Biochemist: What surface of the target does this antibody Fv cover?

Structural biologist: A largely helical patch, with neighboring loops and a little strand, on a bacterial HMA domain-containing protein. All the structures and binding effects here are computed, and none has been tested experimentally.

Biochemist: Here are the sequences.

Target: MLDEFRLRADSLEFRGGWYNAAMTLVEVTYELQSPLTEQQLRHLGEFANTYGLRRFRIDESKKQLSFEYDASRLRETQVAHALGQARIAVARKVN

Starting binder: VH: EVKLDETGGGLVQPGRPMKLSCVASGFDLENKSMNWVRQSPEKGLEWVAQILSEYLNYETYYSDSVKGRFTISRDDSKSSVYLQMNNLRAEDMGIYYCTSSSYKFSYWGQGTLVTVSA VL: DVVMTQTPLSLPVSLGDQASISCRSSQSVEDDFGDTYLHWYLQKPGQSPKLLIYKVSKRYSGVPDRFSGSGSGTDFTLKISRVEAEDLGVYFCSQDVEKPYTFGGGTKLEIK

A model of the two together, with the target as the first chain:
């Protein structure tokens, strides 16, 4: 992820690791197709630790999941893909 | 250095309450589910209660043996987890450990002894 | 509840021996994602339990490679290829796939 960005940017003004030391935190909210199960919550916790996702909030009444991630390390499509691997069915991004 | 430090144990009469505290240092509780686990010679290790992190809405879970009598809580601003134990019974006696159960970050405190004596 | 049964209760060894500890669960400890939540802990005298192996076979940080875990279904094994003095103590298996989370009764690894 960061290594791929660094390699692609080698001919640009970005010289890899130095820009990757700076965080670009974005907050997202997703509407879920169904409430999360206990097993999904556990796997979400594993995902959070692996990718450095922060400040999770789950609103079960609205079926919404909110969190922060570092956009300098992850693309939104990679975040959505990782949620899909945890079997978290996203209906739409709310923001 | 990561440390979990349990306090509040001691001698208590049956039917009386006691509150345990656990203070974390060297790591951030914010993203961790926290548990109490107790150990006695007769029953070995027993999971007692769990409280999830803020981003999982602080949901709580209890073993059947303590449900309705014990309450787990946390205060992330004080890096602390608590176990309020009401109506204590002889079978509640043991060493109580505060633990974090994260996939790659497993920490246990040194425990605090709870003795229940008539 | 998931009952965790360990054998043997006591395992006397000489230093340098291989040791093998069995854990049997009363039902599957595999979650809907296919991950098996079977873990091993070591409790040395006077200390709290410390994680050795998580999810059957994954070594926790700092655990030497002489420790290995294996198994599937309801039958699991912890092996120590060459026992050292620092390995002595009580070993517990545990599951945390289904509440209440449960532990085995323990296996004491001790010198012959």

Numbering runs sequentially along each chain. H: and L: mark the binder's heavy and light chains, and unprefixed residues belong to the target. Each mutant is compared with the parent, the best design so far. Can I order H:Y55M/H:Y103H without worrying about losing binding?

Structural biologist: Yes, predicted binding holds steady. These replacements sit in CDR-H2 and CDR-H3, but neither the starting binder nor the mutant docks convincingly, so there are no contacts to interpret. The starting binder remains the parent.

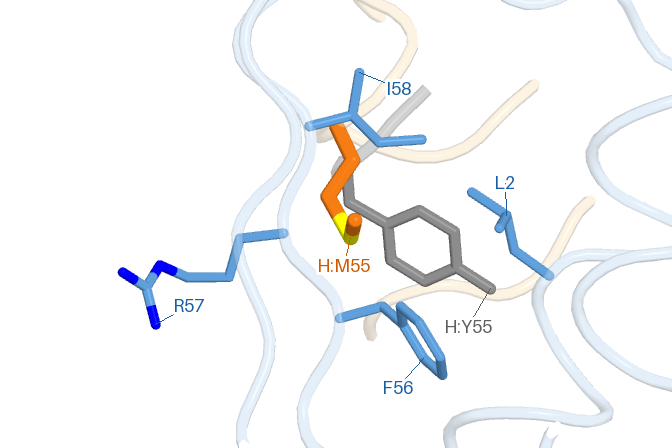
H:Y55M near target L2, F56, R57 and I58, with the old binder overlaid on the new pose; in close-ups the old side chain is gray, the new one orange and target residues blue. Throughout, dashed lines are the polar contacts of just the one model drawn; the discussion ignores those that don't recur across predictions.

Biochemist: Should I prioritize H:E54R when choosing which binders to make?

Structural biologist: There is no particular reason to, as predicted binding is about the same. This reverses a charge in CDR-H2, but the arginine finds no lasting partner on the target. The parent stays.

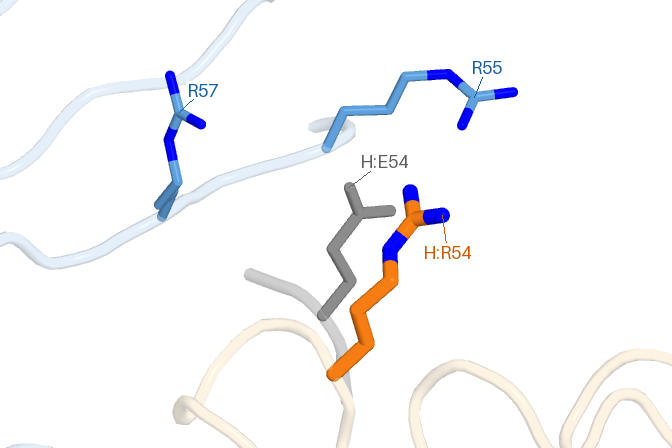
H:E54R with target R55 and R57.

Biochemist: Would H:Y103F/L:D35S hurt the binder's grip?

Structural biologist: No, it is predicted to improve it, and both replacements enter the parent. Where there was no reliable pose, H:F103 now rests against G45 and E46, while L:S35 in CDR-L1 grazes H43. Glycine leaves room on a helix surface for a flat ring, which may suit phenylalanine. Removing the light-chain charge could matter too.

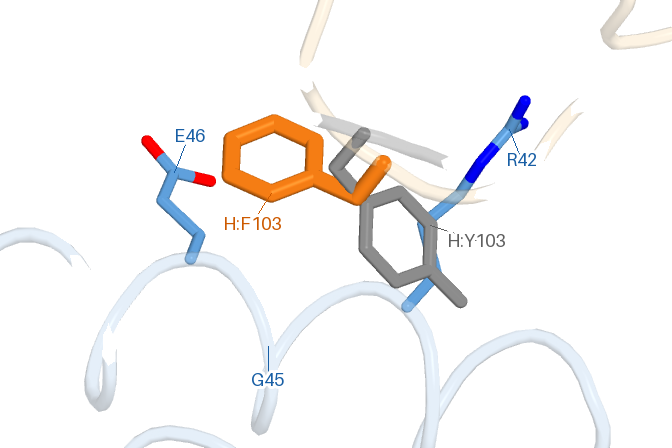
H:Y103F with target R42, G45 and E46, the old binder overlaid on the new pose.

Biochemist: Is H:F103Y/L:D31G harmful or helpful?

Structural biologist: Very harmful, according to the prediction, so we keep the parent. The mutant no longer docks reliably. It adds a hydroxyl to the ring that lay against G45 and E46, and removes the CDR-L1 carboxylate that hydrogen-bonded to H43. Either could be responsible.

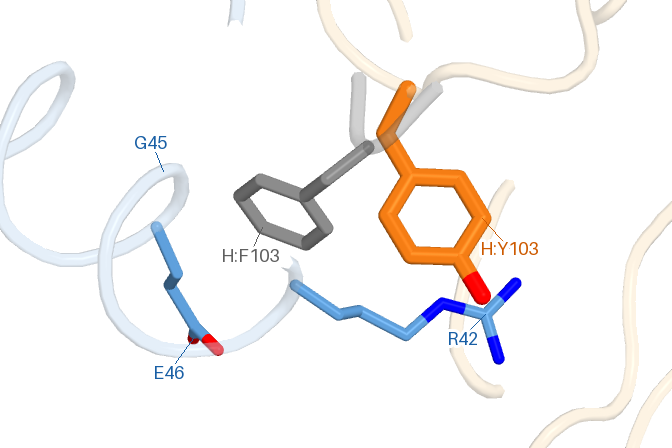
H:F103Y with target R42, G45 and E46, the mutant overlaid on the parent's pose.

Biochemist: What consequence does H:E30Q/H:E54D have for binding?

Structural biologist: Essentially none is predicted, and the parent stays. H:30 in CDR-H1 has no stable contact as either residue, and either acid at H:54 only brushes K62. The pose moves and L:D32 loses its contact with Q39, apparently at little cost.

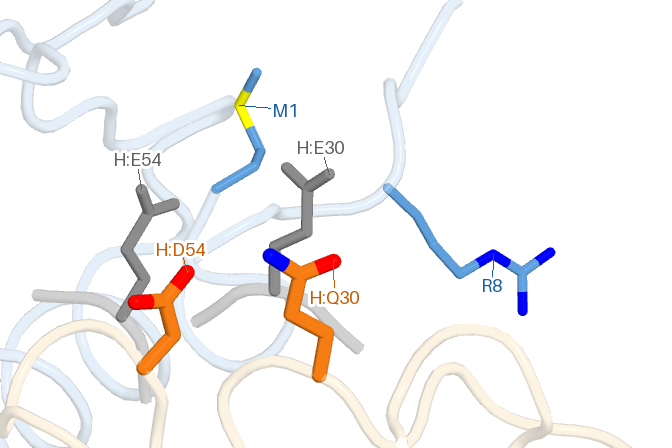
H:E30Q/H:E54D with target M1 and R8.

Biochemist: Assuming H:Y55D/H:N57E were built, would it beat the parent?

Structural biologist: Probably not; it is predicted to fall far short and is dropped. In the parent, H:Y55 nestles among P35, L36, L41, I58 and K62, hydrogen-bonding to the L36 backbone and, through its own backbone, to K62. H:N57 also hydrogen-bonds to K62. The mutant has no dependable pose. A small, charged aspartate seems a poor fit for that mostly hydrophobic site, though the glutamate may share the blame.

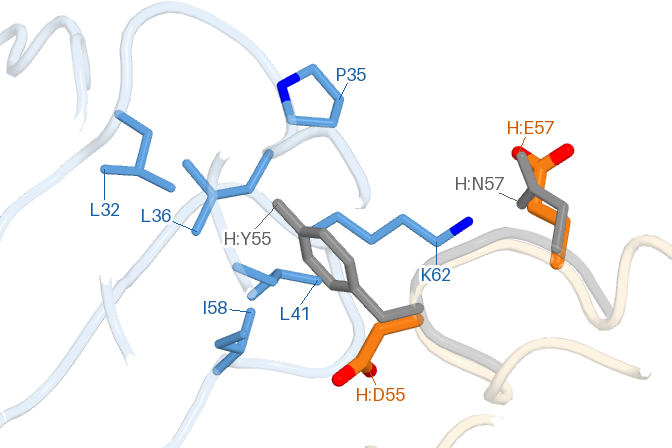
H:Y55D/H:N57E with target L32, P35, L36, L41, I58 and K62, the mutant overlaid on the parent's pose.

Biochemist: Can I order H:E54R/L:F33L without risking binding?

Structural biologist: Yes, binding is expected to improve, and this becomes the parent. Where glutamate only brushed K62, H:R54 forms a salt bridge with E60 and lies against L7. In CDR-L1, L:L33 keeps the phenylalanine's contacts with Q39, Q40, H43, A86 and R87. The arginine made no difference earlier, perhaps because it needs a settled pose to reach E60, but the leucine could also be contributing.

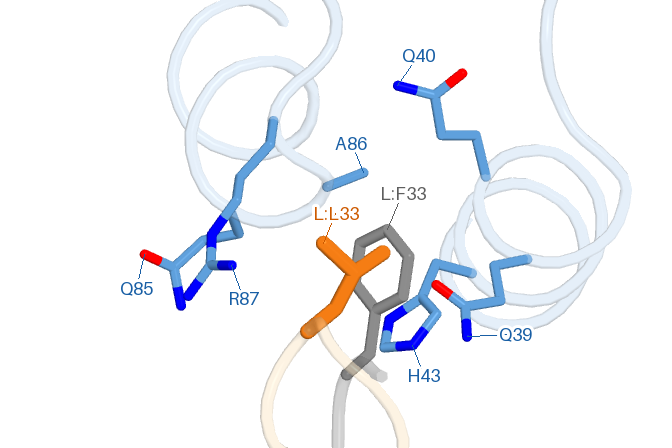
L:F33L with target Q39, Q40, H43, Q85, A86 and R87.

Biochemist: Does H:S101A/L:D31G deserve priority?

Structural biologist: No, set it aside; predicted binding falls sharply. H:S101 in CDR-H3 had no stable target contact, whereas L:D31 lay against Q39 and hydrogen-bonded to H43. Both mutants carrying L:D31G lose a reliable pose, which points to the aspartate, although it is never replaced alone. Glycine removes the hydrogen bond and may also loosen the loop.

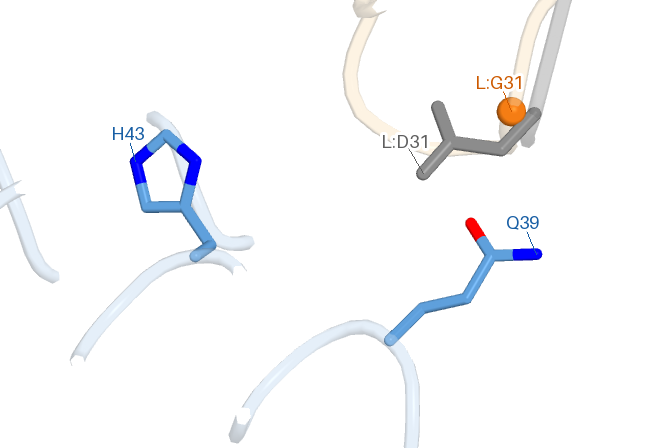
L:D31G with target Q39 and H43.

Biochemist: Would L:K99R weaken the grip?

Structural biologist: No, the modelled grip improves, and the arginine joins the parent. This CDR-L3 position forms a salt bridge with E38 before and after, and L:Y37 gains contact with E46. As the only replacement, it earns the credit. Arginine's broad guanidinium group may meet the carboxylate with better geometry than lysine's amine.

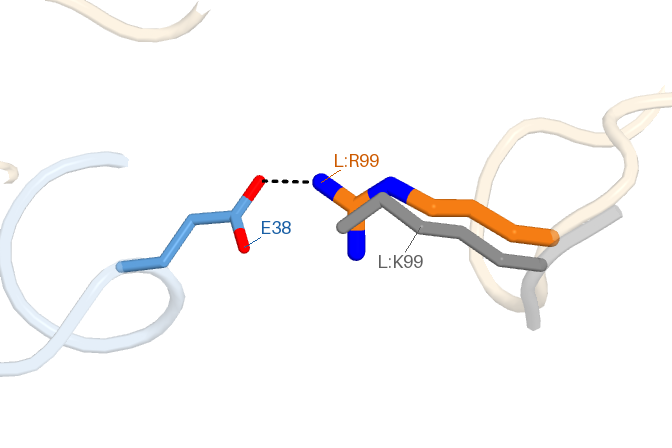
L:K99R with target E38.

Biochemist: Does H:F103Y/L:D96G help or harm?

Structural biologist: It appears to do great harm in the model, so the parent stays. L:D96 in CDR-L3 held R42 through a salt bridge and a backbone hydrogen bond, and glycine keeps only the latter. The pose shifts, L:D31 and L:Y37 engage R42, and H:Y103 presses on E46 where phenylalanine only skimmed R42 and E46. Those gains evidently do not compensate. I suspect the lost bridge, but the tyrosine was also in an earlier mutant that fared badly.

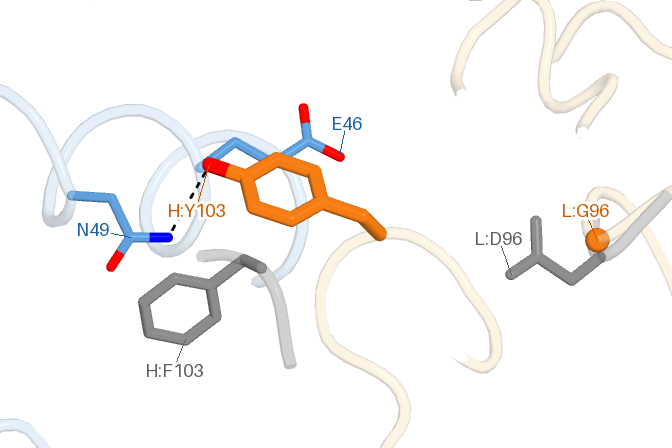
H:F103Y/L:D96G with target E46 and N49, the old binder overlaid on the new pose.

Biochemist: What does L:D96Y/L:R99N do to binding?

Structural biologist: Predicted binding becomes much weaker, and neither replacement is kept. Tyrosine retains the backbone bond to R42 but cannot form the salt bridge, and asparagine loses hold of E38. The pose moves, breaking the contacts of H:L52 with E38, H:K104 with N49 and L:Y37 with E46, although H:Q50 gains a hydrogen bond to E38. CDR-L3 seems to need charges that complement this helix.

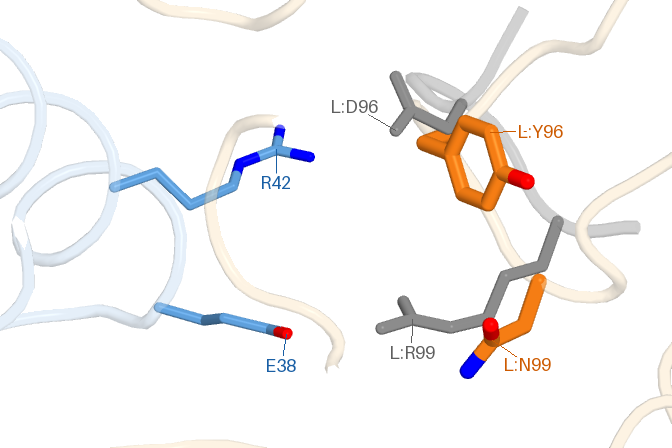
L:D96Y/L:R99N with target E38 and R42.

Biochemist: If H:S33Y/H:L56F/H:S102Q were built, would it outdo the parent?

Structural biologist: Most likely, yes; it is predicted to bind better, and all three carry forward. H:F56 keeps the leucine's contacts with E38 and L41 and adds T37. H:Y33 in CDR-H1 just reaches E38 and L41, where serine had no stable contact, while H:102 remains disengaged. Elsewhere, H:N31 meets F5 and R6, H:R54 regains contact with L7, and H:Y55 loses it with E60. The larger rings may cover the start of the helix better, but their effects cannot be separated.

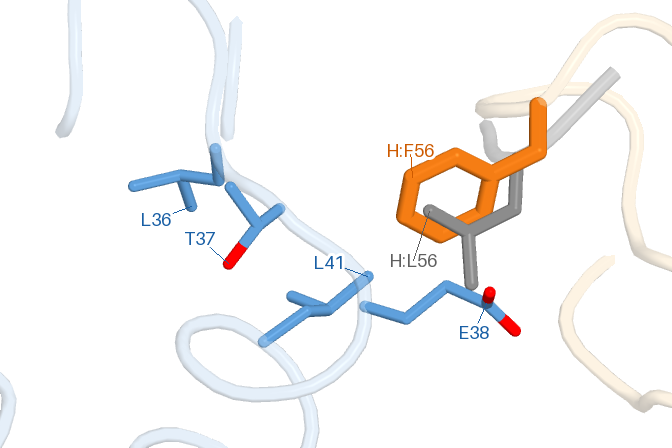
H:L56F with target L36, T37, E38 and L41.

Biochemist: Is H:K32Y/H:F105Y safe to order?

Structural biologist: Yes, predicted binding should hold steady, which leaves the parent in place. H:Y32 sits against F5, which lysine only grazed. In CDR-H3, H:Y105 gives up the phenylalanine's contact with D3 and merely skims L2 and E4. The gain and loss may cancel, or both may be minor.

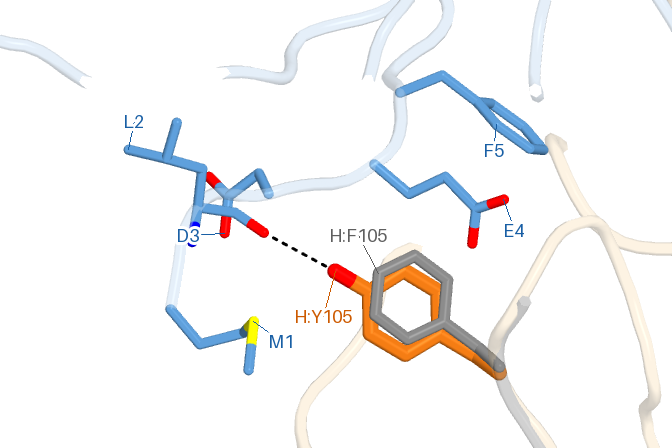
H:K32Y/H:F105Y with target M1, L2, D3, E4 and F5.

Biochemist: Should L:Y60F move up my list?

Structural biologist: Not especially; computed binding is about unchanged, and so is our choice of parent. Neither ring at this CDR-L2 position keeps contact with the target. H:F103 loses contact with F5 and G45, without an evident penalty.

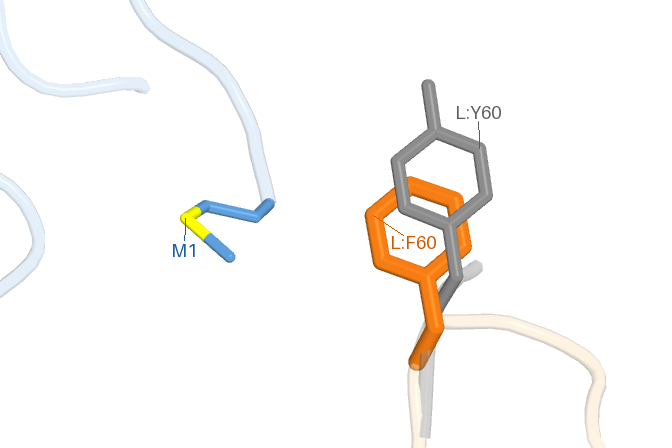
L:Y60F with target M1.

Biochemist: Would H:L52M/H:F105M/L:Y37F hurt the grip?

Structural biologist: Yes, it is predicted to weaken binding, so it is not kept. L:Y37 in CDR-L1 lay against R42 and E46 and hydrogen-bonded to H43 and E46. Without the hydroxyl, only the R42 contact survives. H:M52 still meets E38, but H:M105 loses D3. H:F103 gains L41, while contacts with R6, L7 and Q39 slip elsewhere. The missing hydroxyl is a plausible cause, though it is not isolated.

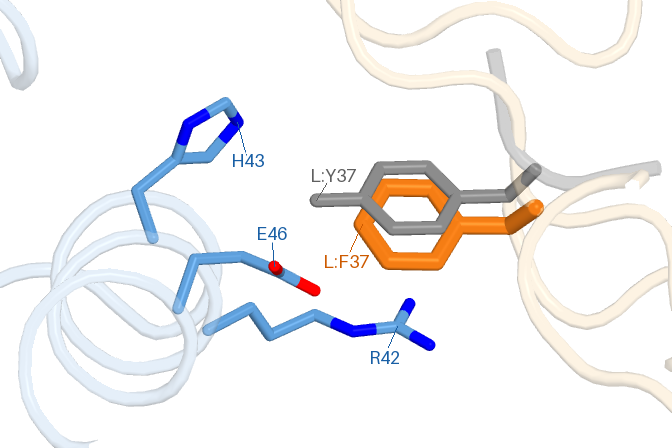
L:Y37F with target R42, H43 and E46.

Biochemist: Is H:S53I/L:V97N helpful or harmful?

Structural biologist: Helpful, by the prediction, and it becomes the parent. H:I53 in CDR-H2 lightly touches L41, where serine had no stable contact, and L:97 in CDR-L3 only grazes R42 as either residue. H:Y55 regains E60 but leaves K62, and H:F103 loses contact with F5. Isoleucine suits a leucine neighbor, but these contacts do not really explain the gain.

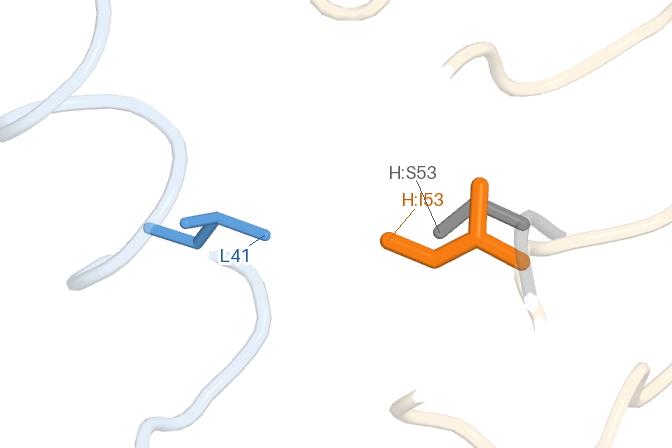
H:S53I with target L41.

Biochemist: What follows for binding from H:L52A/H:S106T?

Structural biologist: Predicted binding becomes weaker, and the parent stays. Alanine loses the leucine's contact with E38, and threonine in CDR-H3 loses the serine's slight touch on D3. H:Y33 now leans on E38 and hydrogen-bonds to it, apparently without making up the difference. H:52 may need a longer side chain to fill the space beside E38.

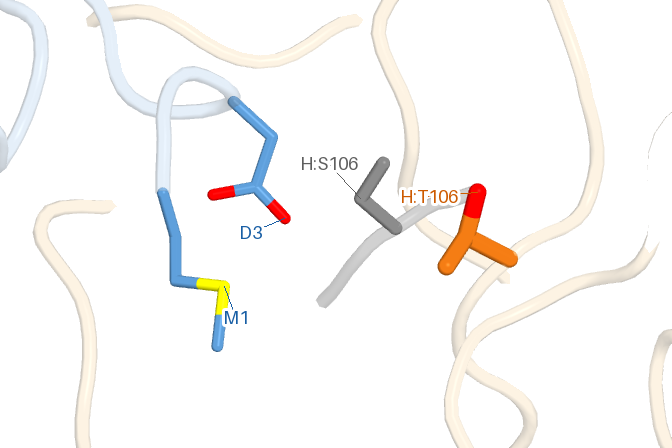
H:S106T with target M1 and D3.

Biochemist: Supposing H:Y55T/L:D32P were made, would it beat the parent?

Structural biologist: Probably not; the prediction puts it far behind. H:Y55 lay against L36, I58 and E60 and hydrogen-bonded to the L36 backbone, whereas the short threonine only hydrogen-bonds to E60. L:P32 loses the aspartate's backbone hydrogen bond to R87 and scarcely reaches it, perhaps because proline has no amide hydrogen and constrains the loop. The pose shifts, H:Y33 takes over from H:L52 against E38, and L:D31 leaves Q39. Either replacement could be costly.

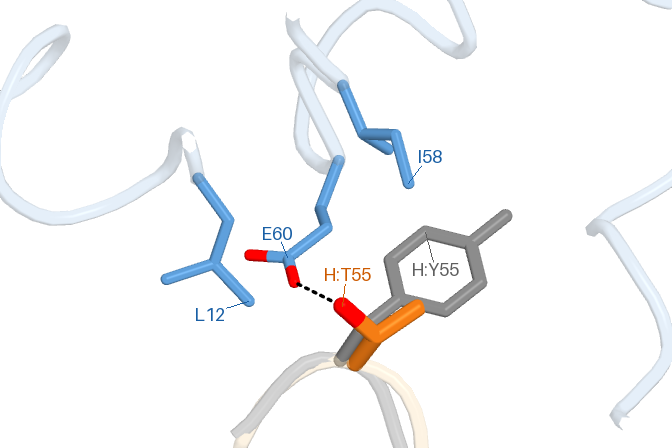
H:Y55T with target L12, I58 and E60, the old binder overlaid on the new pose.

Biochemist: Which design is best overall?

Structural biologist: The current parent, carrying H:S33Y/H:S53I/H:E54R/H:L56F/H:S102Q/H:Y103F and L:F33L/L:D35S/L:V97N/L:K99R. It has a confidently modelled interface and is predicted to bind far better than the starting binder.

Final binder: VH: EVKLDETGGGLVQPGRPMKLSCVASGFDLENKYMNWVRQSPEKGLEWVAQILIRYFNYETYYSDSVKGRFTISRDDSKSSVYLQMNNLRAEDMGIYYCTSSQFKFSYWGQGTLVTVSA VL: DVVMTQTPLSLPVSLGDQASISCRSSQSVEDDLGSTYLHWYLQKPGQSPKLLIYKVSKRYSGVPDRFSGSGSGTDFTLKISRVEAEDLGVYFCSQDNERPYTFGGGTKLEIK

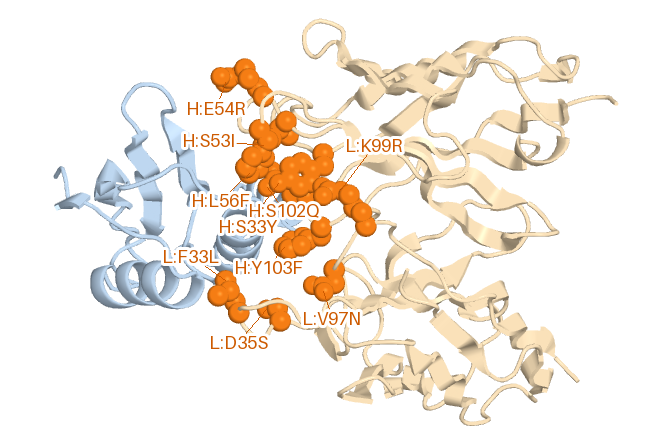
The whole final complex, with the target pale blue, the binder pale orange and side chains that differ from the start as orange spheres.

Biochemist: So what does this target want from a binder?

Structural biologist: The predictions favor matching the charges along the helix from E38 to E46: arginine at L:99 for E38, aspartate at L:96 for R42, and lysine at L:55 for E46. They also favor polar groups at L:D31 for H43 and L:Y37 for H43 and E46. Nearby, L:L33 covers Q39, H43, A86 and R87, and the L:D32 backbone bonds to R87.

On the heavy chain they favor bulky side chains: H:Y55 against L36 and I58, H:L52 beside E38, H:F56 over T37, E38 and L41, and H:F103 against L2, R42 and G45. A positive H:R54 pairs with E60.

They argue against shrinking H:Y55 or H:L52, neutralizing L:D96 or L:R99, putting glycine at L:31 or proline at L:32, and removing the hydroxyl at L:37 or adding one at H:103. Those warnings all come from combined replacements, so each is an inference. The clearest single lesson is the predicted preference for arginine over lysine opposite E38.